# Mutating a nanobody against a DUF1488 protein

The nanobody covered a mixed surface on its target, a DUF1488 domain-containing protein from Alcaligenaceae: a helix bearing alanines and charged residues, neighbouring strands and loops, and an acidic tail. All structures and binding effects described here came from computational prediction, and none was measured in a laboratory.

Target sequence: MGTFASATNAQVKDDDIIFSLTIKGEPRKFEISGDALRECFGAEDGTGSALLKAFERGSERIRAAAEEALNAPTDGITPLGTGDFEE

Starting nanobody: EVQLVESGGGVVQPGGSLRLSCAASGFTFRISNMYWYRQAAGIERELIASITSDGRTYYVKSVKGRFTISRDNSENTMYLQMNSLRAEDTGLYYCAKRRPVPPSGAPLPPEKRLYWGQGTLVTVSS

Predicted structure:
């Protein structure tokens, strides 16, 4: 497991990665879609290994997207998708 | 270039309904989360509803149960159905889209985080 994945306690769930960050002193949960990992960060397929490698590759942009994400109450998890990284 | 064009605002009596539209162009709509904000006179713009690319929705307490956000990816259009309108719903309604995070990962300045439309005016008056 890579450095970003360890620091954020990343878990592959279905086609997504669920991870946690502390934002302004509060723990926050996020999910990044497998589509974003494949389209924006080079995941070769939907396997957990490929998704986690892409998650590491994208760590700087993913952290930025998470820190700038609008708070939406979706079961306490904030979704990130391809549109957070591409036009 | 990213363009967001709101329409459907107007003057309506309390208890009435309006349906707002946001026509989007210049970006890939189907992958984008989309937002409705409103601004009453003398107040900062407030987020009132959002919809994810896959259709999950969020509403603030003051509009939940009265407003419904929706999207039609084949028409690159987002909607806000507003029912049971009240005087306090009067304001300028904006659609918005997040600006993508730059490849550098550097945080965007607050004023550059969202693209905005021009707004459509809703007036609830007897």
């Amino acid at each position: 497991m890579g450095t970003f994945a360890s620091a954020t306690n990343a878990q592959v769930k279905d086609d997504d990665i669920i991870f946690s960050l502390t934002i302004k002193g509060e723990p926050r949960k996020f999910e990044i879609s497998g589509d974003a990992l494949r389209e924006c960060f080079g995941a070769e397929d939907g396997t957990g290994s490929a998704l986690l490698k892409a998650f590491e590759r994208g760590s700087e942009r993913i952290r930025a997207a998470a820190e700038e994400a609008l708070n939406a109450p979706t079961d306490g998890i904030t979704p990130l998708g391809t549109g957070d990284f591409e036009e | 270039e990213v363009q967001l064009v709101e329409s459907g605002g107007g003057v309506v009596q309390p208890g009435g309904s309006l349906r707002l539209s946001c026509a989007a162009s210049g970006f890939t709509f189907r992958i984008s989360n989309m937002y409705w904000y409103r601004q009453a006179a003398g107040i900062e713009r407030e987020l009132i509803a959002s919809i994810t690319s896959d259709g999950r929705t969020y509403y603030v307490k003051s509009v939940k149960g009265r407003f419904t956000i929706s999207r039609d990816n084949s028409e690159n259009t987002m909607y806000l159905q507003m029912n049971s309108l009240r005087a306090e719903d009067t304001g300028l309604y904006y659609c918005a889209k997040r600006r993508p995070v730059p490849p550098s990962g550097a945080p965007l300045p607050p004023e550059k985080r969202l693209y905005w439309g021009q707004g459509t005016l809703v007036t609830v008056s007897s």

Numbering runs sequentially along each chain, without an antibody scheme, and residues belong to the nanobody unless marked as the target's. The starting design served as the first running best.

## I to T at position 31, Y to W at 35, R to K at 56, P to D at 103

I31 lay against target T82 and G83, Y35 touched target L70, R56 paired with target E31, and P103 grazed target R61. This mutant seemed, in prediction, to bind far less strongly than the running best. It could not be placed reliably, leaving the cause unresolved.

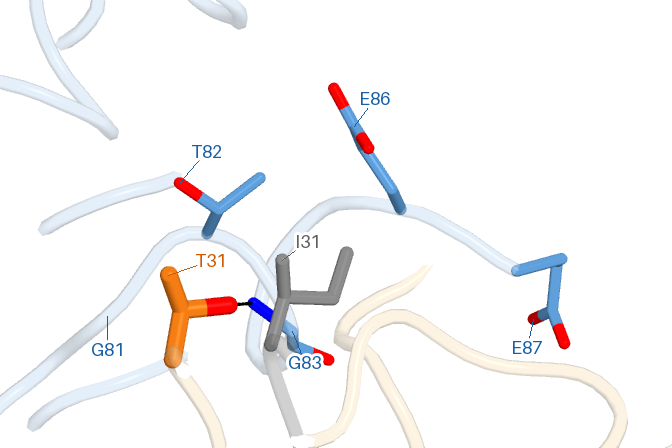
I to T at position 31 is shown near target T82 and G83, with the old side chain gray, the new orange and the target blue. Dashes in these pictures mark polar contacts in a single prediction; the text goes by what most predictions agree on, which may be fewer bonds.

## T to L at position 28, I to T at 31, T to N at 52, R to N at 56

T28 and I31 hydrogen-bonded to target E87 and G83, T52 brushed target P79, and R56 paired with target E31. Given these mutations, binding was expected to be greatly diminished. No dependable structure emerged, although neutral asparagine could not have preserved the salt bridge.

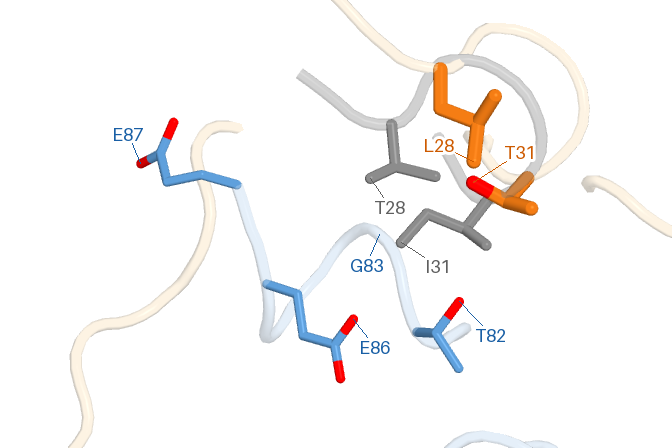
T to L at position 28 and I to T at 31 appear beside target T82, G83 and E87.

## R to F at position 56, R to L at 98

Both arginines formed salt bridges, R56 with target E31 and R98 with target E68 and D84. Replacing them weakened predicted affinity. The new arrangement was uncertain, but losing two positive charges plausibly suited this acidic surface poorly.

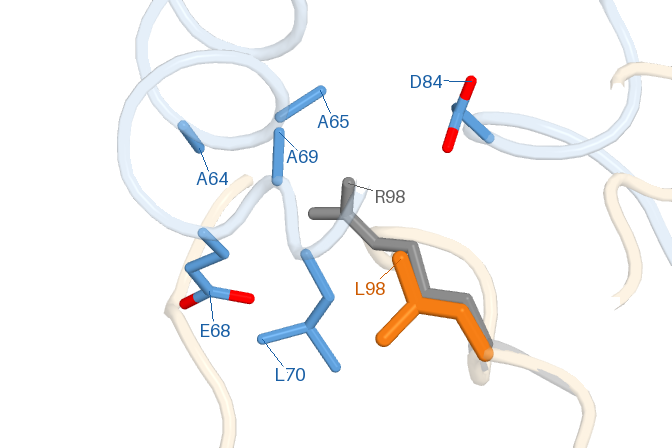
R to L at position 98 is drawn with target A65, E68 and D84.

## T to K at position 28, A to P at 106

T28 hydrogen-bonded to target E87, and A106 skimmed target E68. Under these mutations, computed affinity held roughly steady, and neither was kept. P106 made no lasting contact, while K28 retained the bond between backbones, which may explain why a different side chain was tolerated.

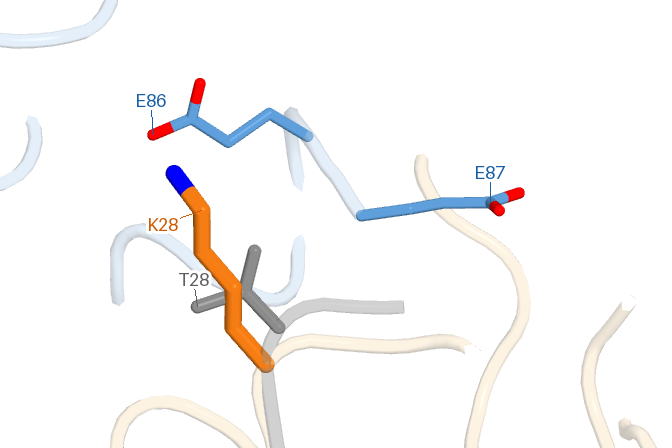
T to K at position 28 is shown with target E86 and E87.

## R to I at position 98, P to Q at 100, S to I at 104, Y to H at 115

In CDR3, the third binding loop, R98 paired with target E68 and D84, P100 and Y115 met the target's tail, and S104 grazed target E60. There was reason to expect much weaker binding from this mutant. Disrupted tail contacts were a possible cause, though no trustworthy structure confirmed it.

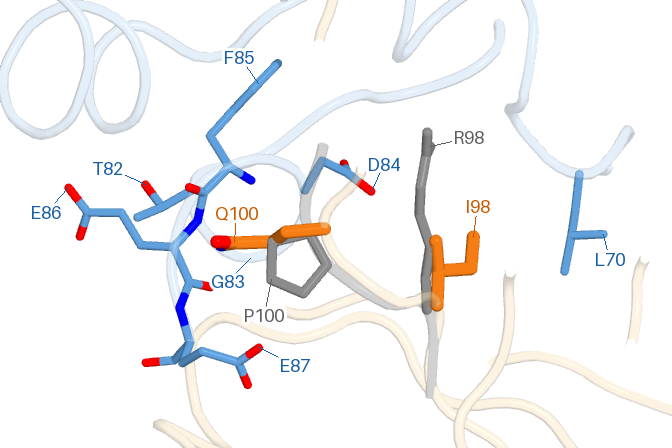
R to I at position 98 and P to Q at 100 are overlaid on the earlier design's pose near target D84 through E87.

## S to R at position 50, G to K at 105

S50 had no persistent partner, and G105 only brushed target R61 and A64. The modelled mutant appeared to bind far less strongly than the running best. Its placement was unclear, so crowding by the two long side chains remained a conjecture.

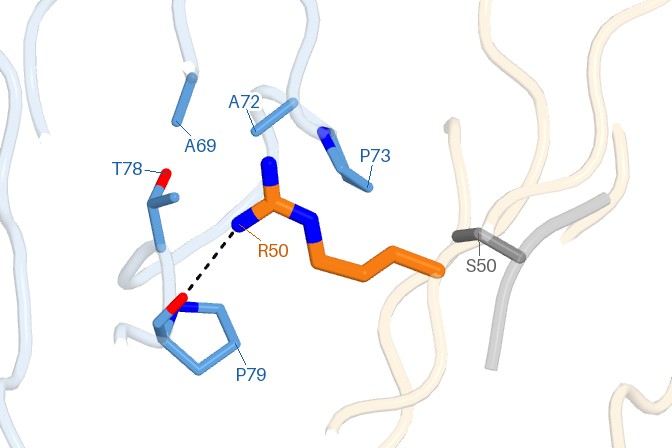
S to R at position 50 appears near target P73, T78 and P79.

## V to Y at position 101, A to H at 106

V101 rested on target R61, A64 and A65, and A106 skimmed target E68. Given this pair, expected binding was essentially unaltered, so the starting design remained the running best. Y101 preserved the backbone hydrogen bonds to target R61 and D84, while H106 found no steady partner. The nanobody shifted, and gains at target P79 perhaps offset losses elsewhere.

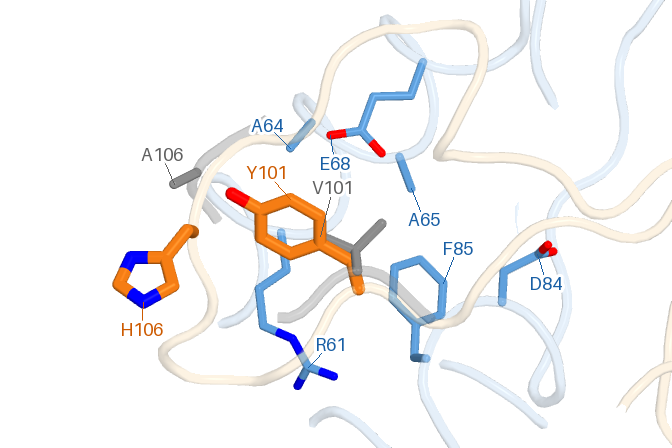
V to Y at position 101 and A to H at 106 are drawn with target R61, A64, E68 and D84.

## N to F at position 33, L to N at 114

N33, in CDR1, scarcely reached target P79 and D84, and L114, in CDR3, had no stable contact. These mutations greatly improved predicted affinity, and the mutant became the running best.

F33 nestled against target P79, L80 and G81, whereas N114 merely grazed target L70. The nanobody shifted, giving Y35 and Y37 hydrogen bonds to the target backbone while I31 lost contacts. An aromatic ring probably covered this largely nonpolar patch better than a small amide, although the two mutations were not tested separately.

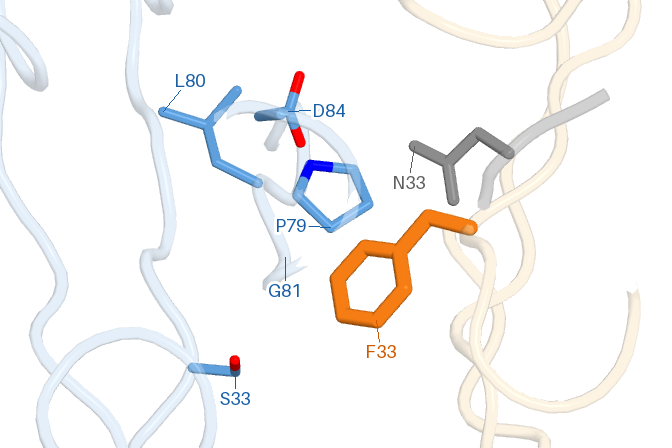
N to F at position 33 is shown with target P79, L80 and G81.

## D to R at position 54, R to K at 56

In CDR2, D54 lacked a steady partner, while R56 now paired with target D16 and E31. Under these mutations, predicted affinity went up, and both were carried forward. K56 kept both salt bridges, and R54 added one to target D35. Reversing a negative charge near these acids likely outweighed repulsion from nearby target R38.

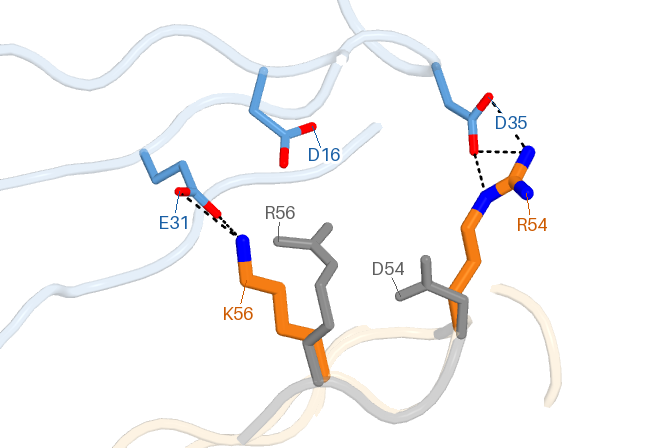
D to R at position 54 and R to K at 56 appear with target D16, E31 and D35.

## F to N at position 33, T to H at 52

F33 covered target P79 through G81, and T52 touched target P79. The prediction gave reason to expect much weaker binding. N33 hydrogen-bonded to target P79 but left target L80 and G81 uncovered, H52 met target S33, and R98 lost its salt bridge to target D84. One polar bond probably could not replace the ring's packing, though H52 may also have hurt.

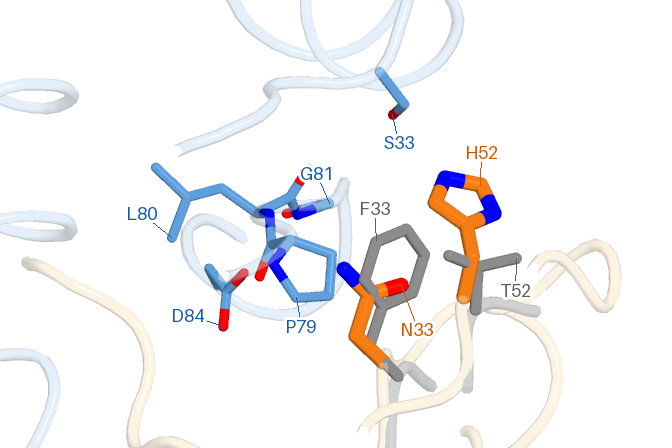
F to N at position 33 and T to H at 52 are drawn with target S33, P79, L80 and G81.

## F to M at position 33, R to A at 54

F33 lay across target P79 through G81, and R54 paired with target D35. This mutant seemed, by computation, to bind far less strongly than the running best. M33 reached the same three residues, but A54 lost the salt bridge. That loss, methionine's greater flexibility, or both could have been responsible.

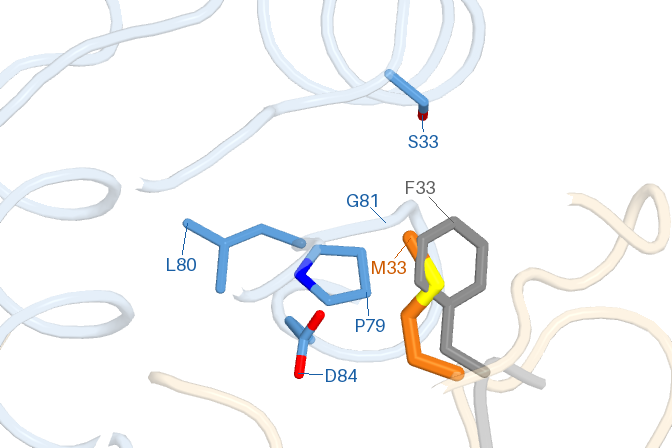
F to M at position 33 is shown beside target P79, L80 and G81.

## V to W at position 101, P to D at 103

V101 sat against target R61, A64 and A65, and P103 grazed target R61. Given these mutations, the model anticipated sharply diminished binding. W101 lost target R61 and leaned on target A64 and E68, D103 made no lasting contact, and L108 lost its hydrogen bond to target E68. Tryptophan's bulk or proline's removal may have displaced the loop; size alone was a doubtful explanation, since tyrosine had been tolerated earlier.

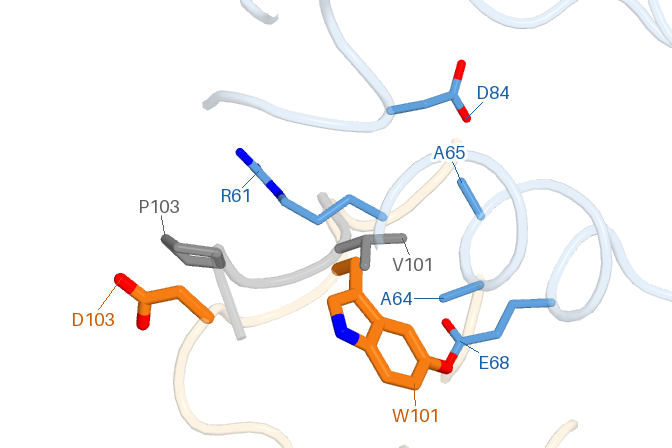
V to W at position 101 and P to D at 103 appear near target R61, A64 and E68.

## P to N at position 100, A to R at 106

P100 rested on target F85 through E87, and A106 skimmed target E68. The pair greatly weakened predicted affinity. N100 touched the same residues and R106 had no steady partner, so the contacts did not explain the decline.

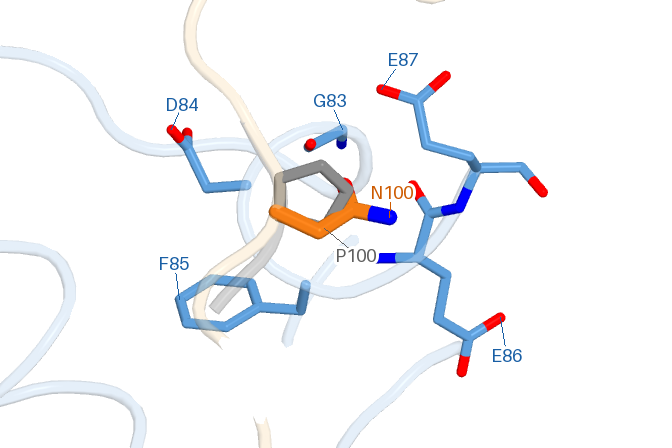
P to N at position 100 is drawn with target F85, E86 and E87.

## S to Y at position 32, P to S at 102, P to V at 107, P to S at 109

S32 and P109 had no stable contacts, P102's backbone hydrogen-bonded to target R61, and P107 brushed target E68. Under these mutations, modelled affinity rose, and all four entered the running best.

Y32 settled against target G83, and V107 against target A64 and E68. S102 only grazed target R61, and S109 stayed free. Elsewhere, K61 gained a backbone bond to target D75. The added contacts plausibly outweighed the hydrogen bonds lost at target R61, but no single mutation could be credited.

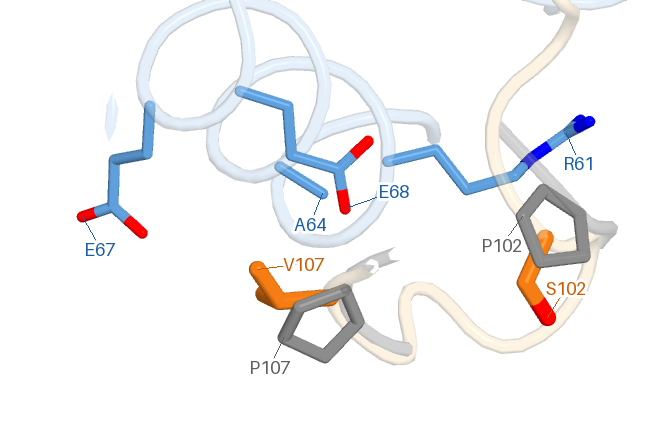
P to V at position 107 and P to S at 102 are shown with target R61, A64 and E68.

## K to R at position 56, R to L at 98, P to K at 103, A to K at 106

K56 paired with target D16 and E31, R98 lay against target A69 and D84, and P103 and A106 lightly touched the target helix. There were grounds to expect far weaker binding. No reliable structure explained this, although it echoed the earlier mutants lacking R98.

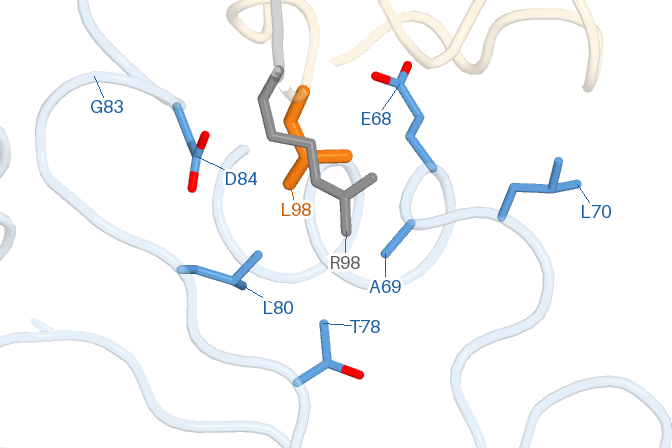
R to L at position 98 appears with target E68, A69 and D84.

## P to H at position 100, L to F at 108

P100 lay along the target's tail, and L108's backbone hydrogen-bonded to target E68. In prediction, this mutant appeared to bind far less strongly than the running best. Its placement was uncertain, but losing proline's rigidity may have unsettled the loop.

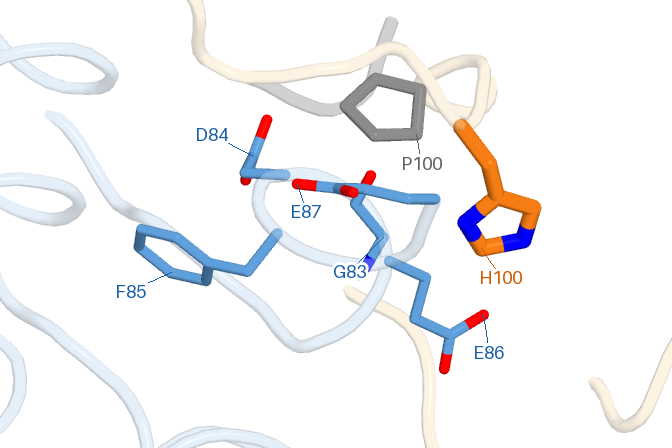
P to H at position 100 is drawn beside target F85, E86 and E87.

## The resulting design and the target's preferences

The overall best carried Y32, F33, R54, K56, S102, V107, S109 and N114, and was predicted to bind far more strongly than the starting nanobody.

Final sequence: EVQLVESGGGVVQPGGSLRLSCAASGFTFRIYFMYWYRQAAGIERELIASITSRGKTYYVKSVKGRFTISRDNSENTMYLQMNSLRAEDTGLYYCAKRRPVSPSGAVLSPEKRNYWGQGTLVTVSS

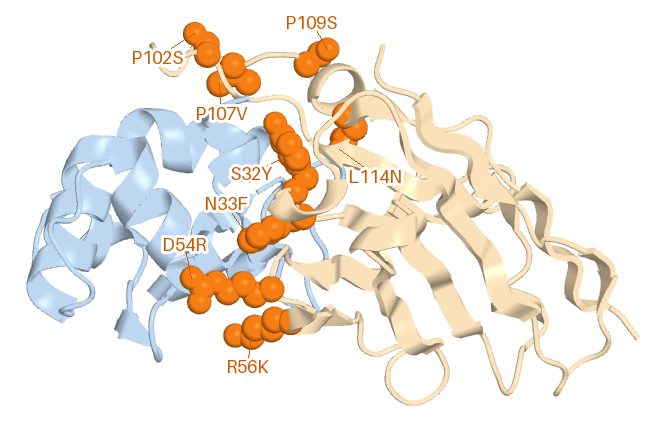
The whole final complex shows the target in pale blue and the nanobody in pale orange, with mutated side chains as orange spheres.

The predictions favored an aromatic ring at position 33 over target P79 through G81, supported by Y35 and Y58, and positive side chains at 54 and 56 facing target D35, D16 and E31. Along the target's helix and tail, the favored design offered arginines at 98 and 113, proline at 100 and compact valines at 101 and 107. Framework residues Y37, R45 and W116 gathered around target L70.

The predictions disfavored mutants that replaced F33, R98 or P100, removed positive charge from CDR2, or put a charge at position 103. Because every mutant combined several changes, these preferences remained inferences about individual positions.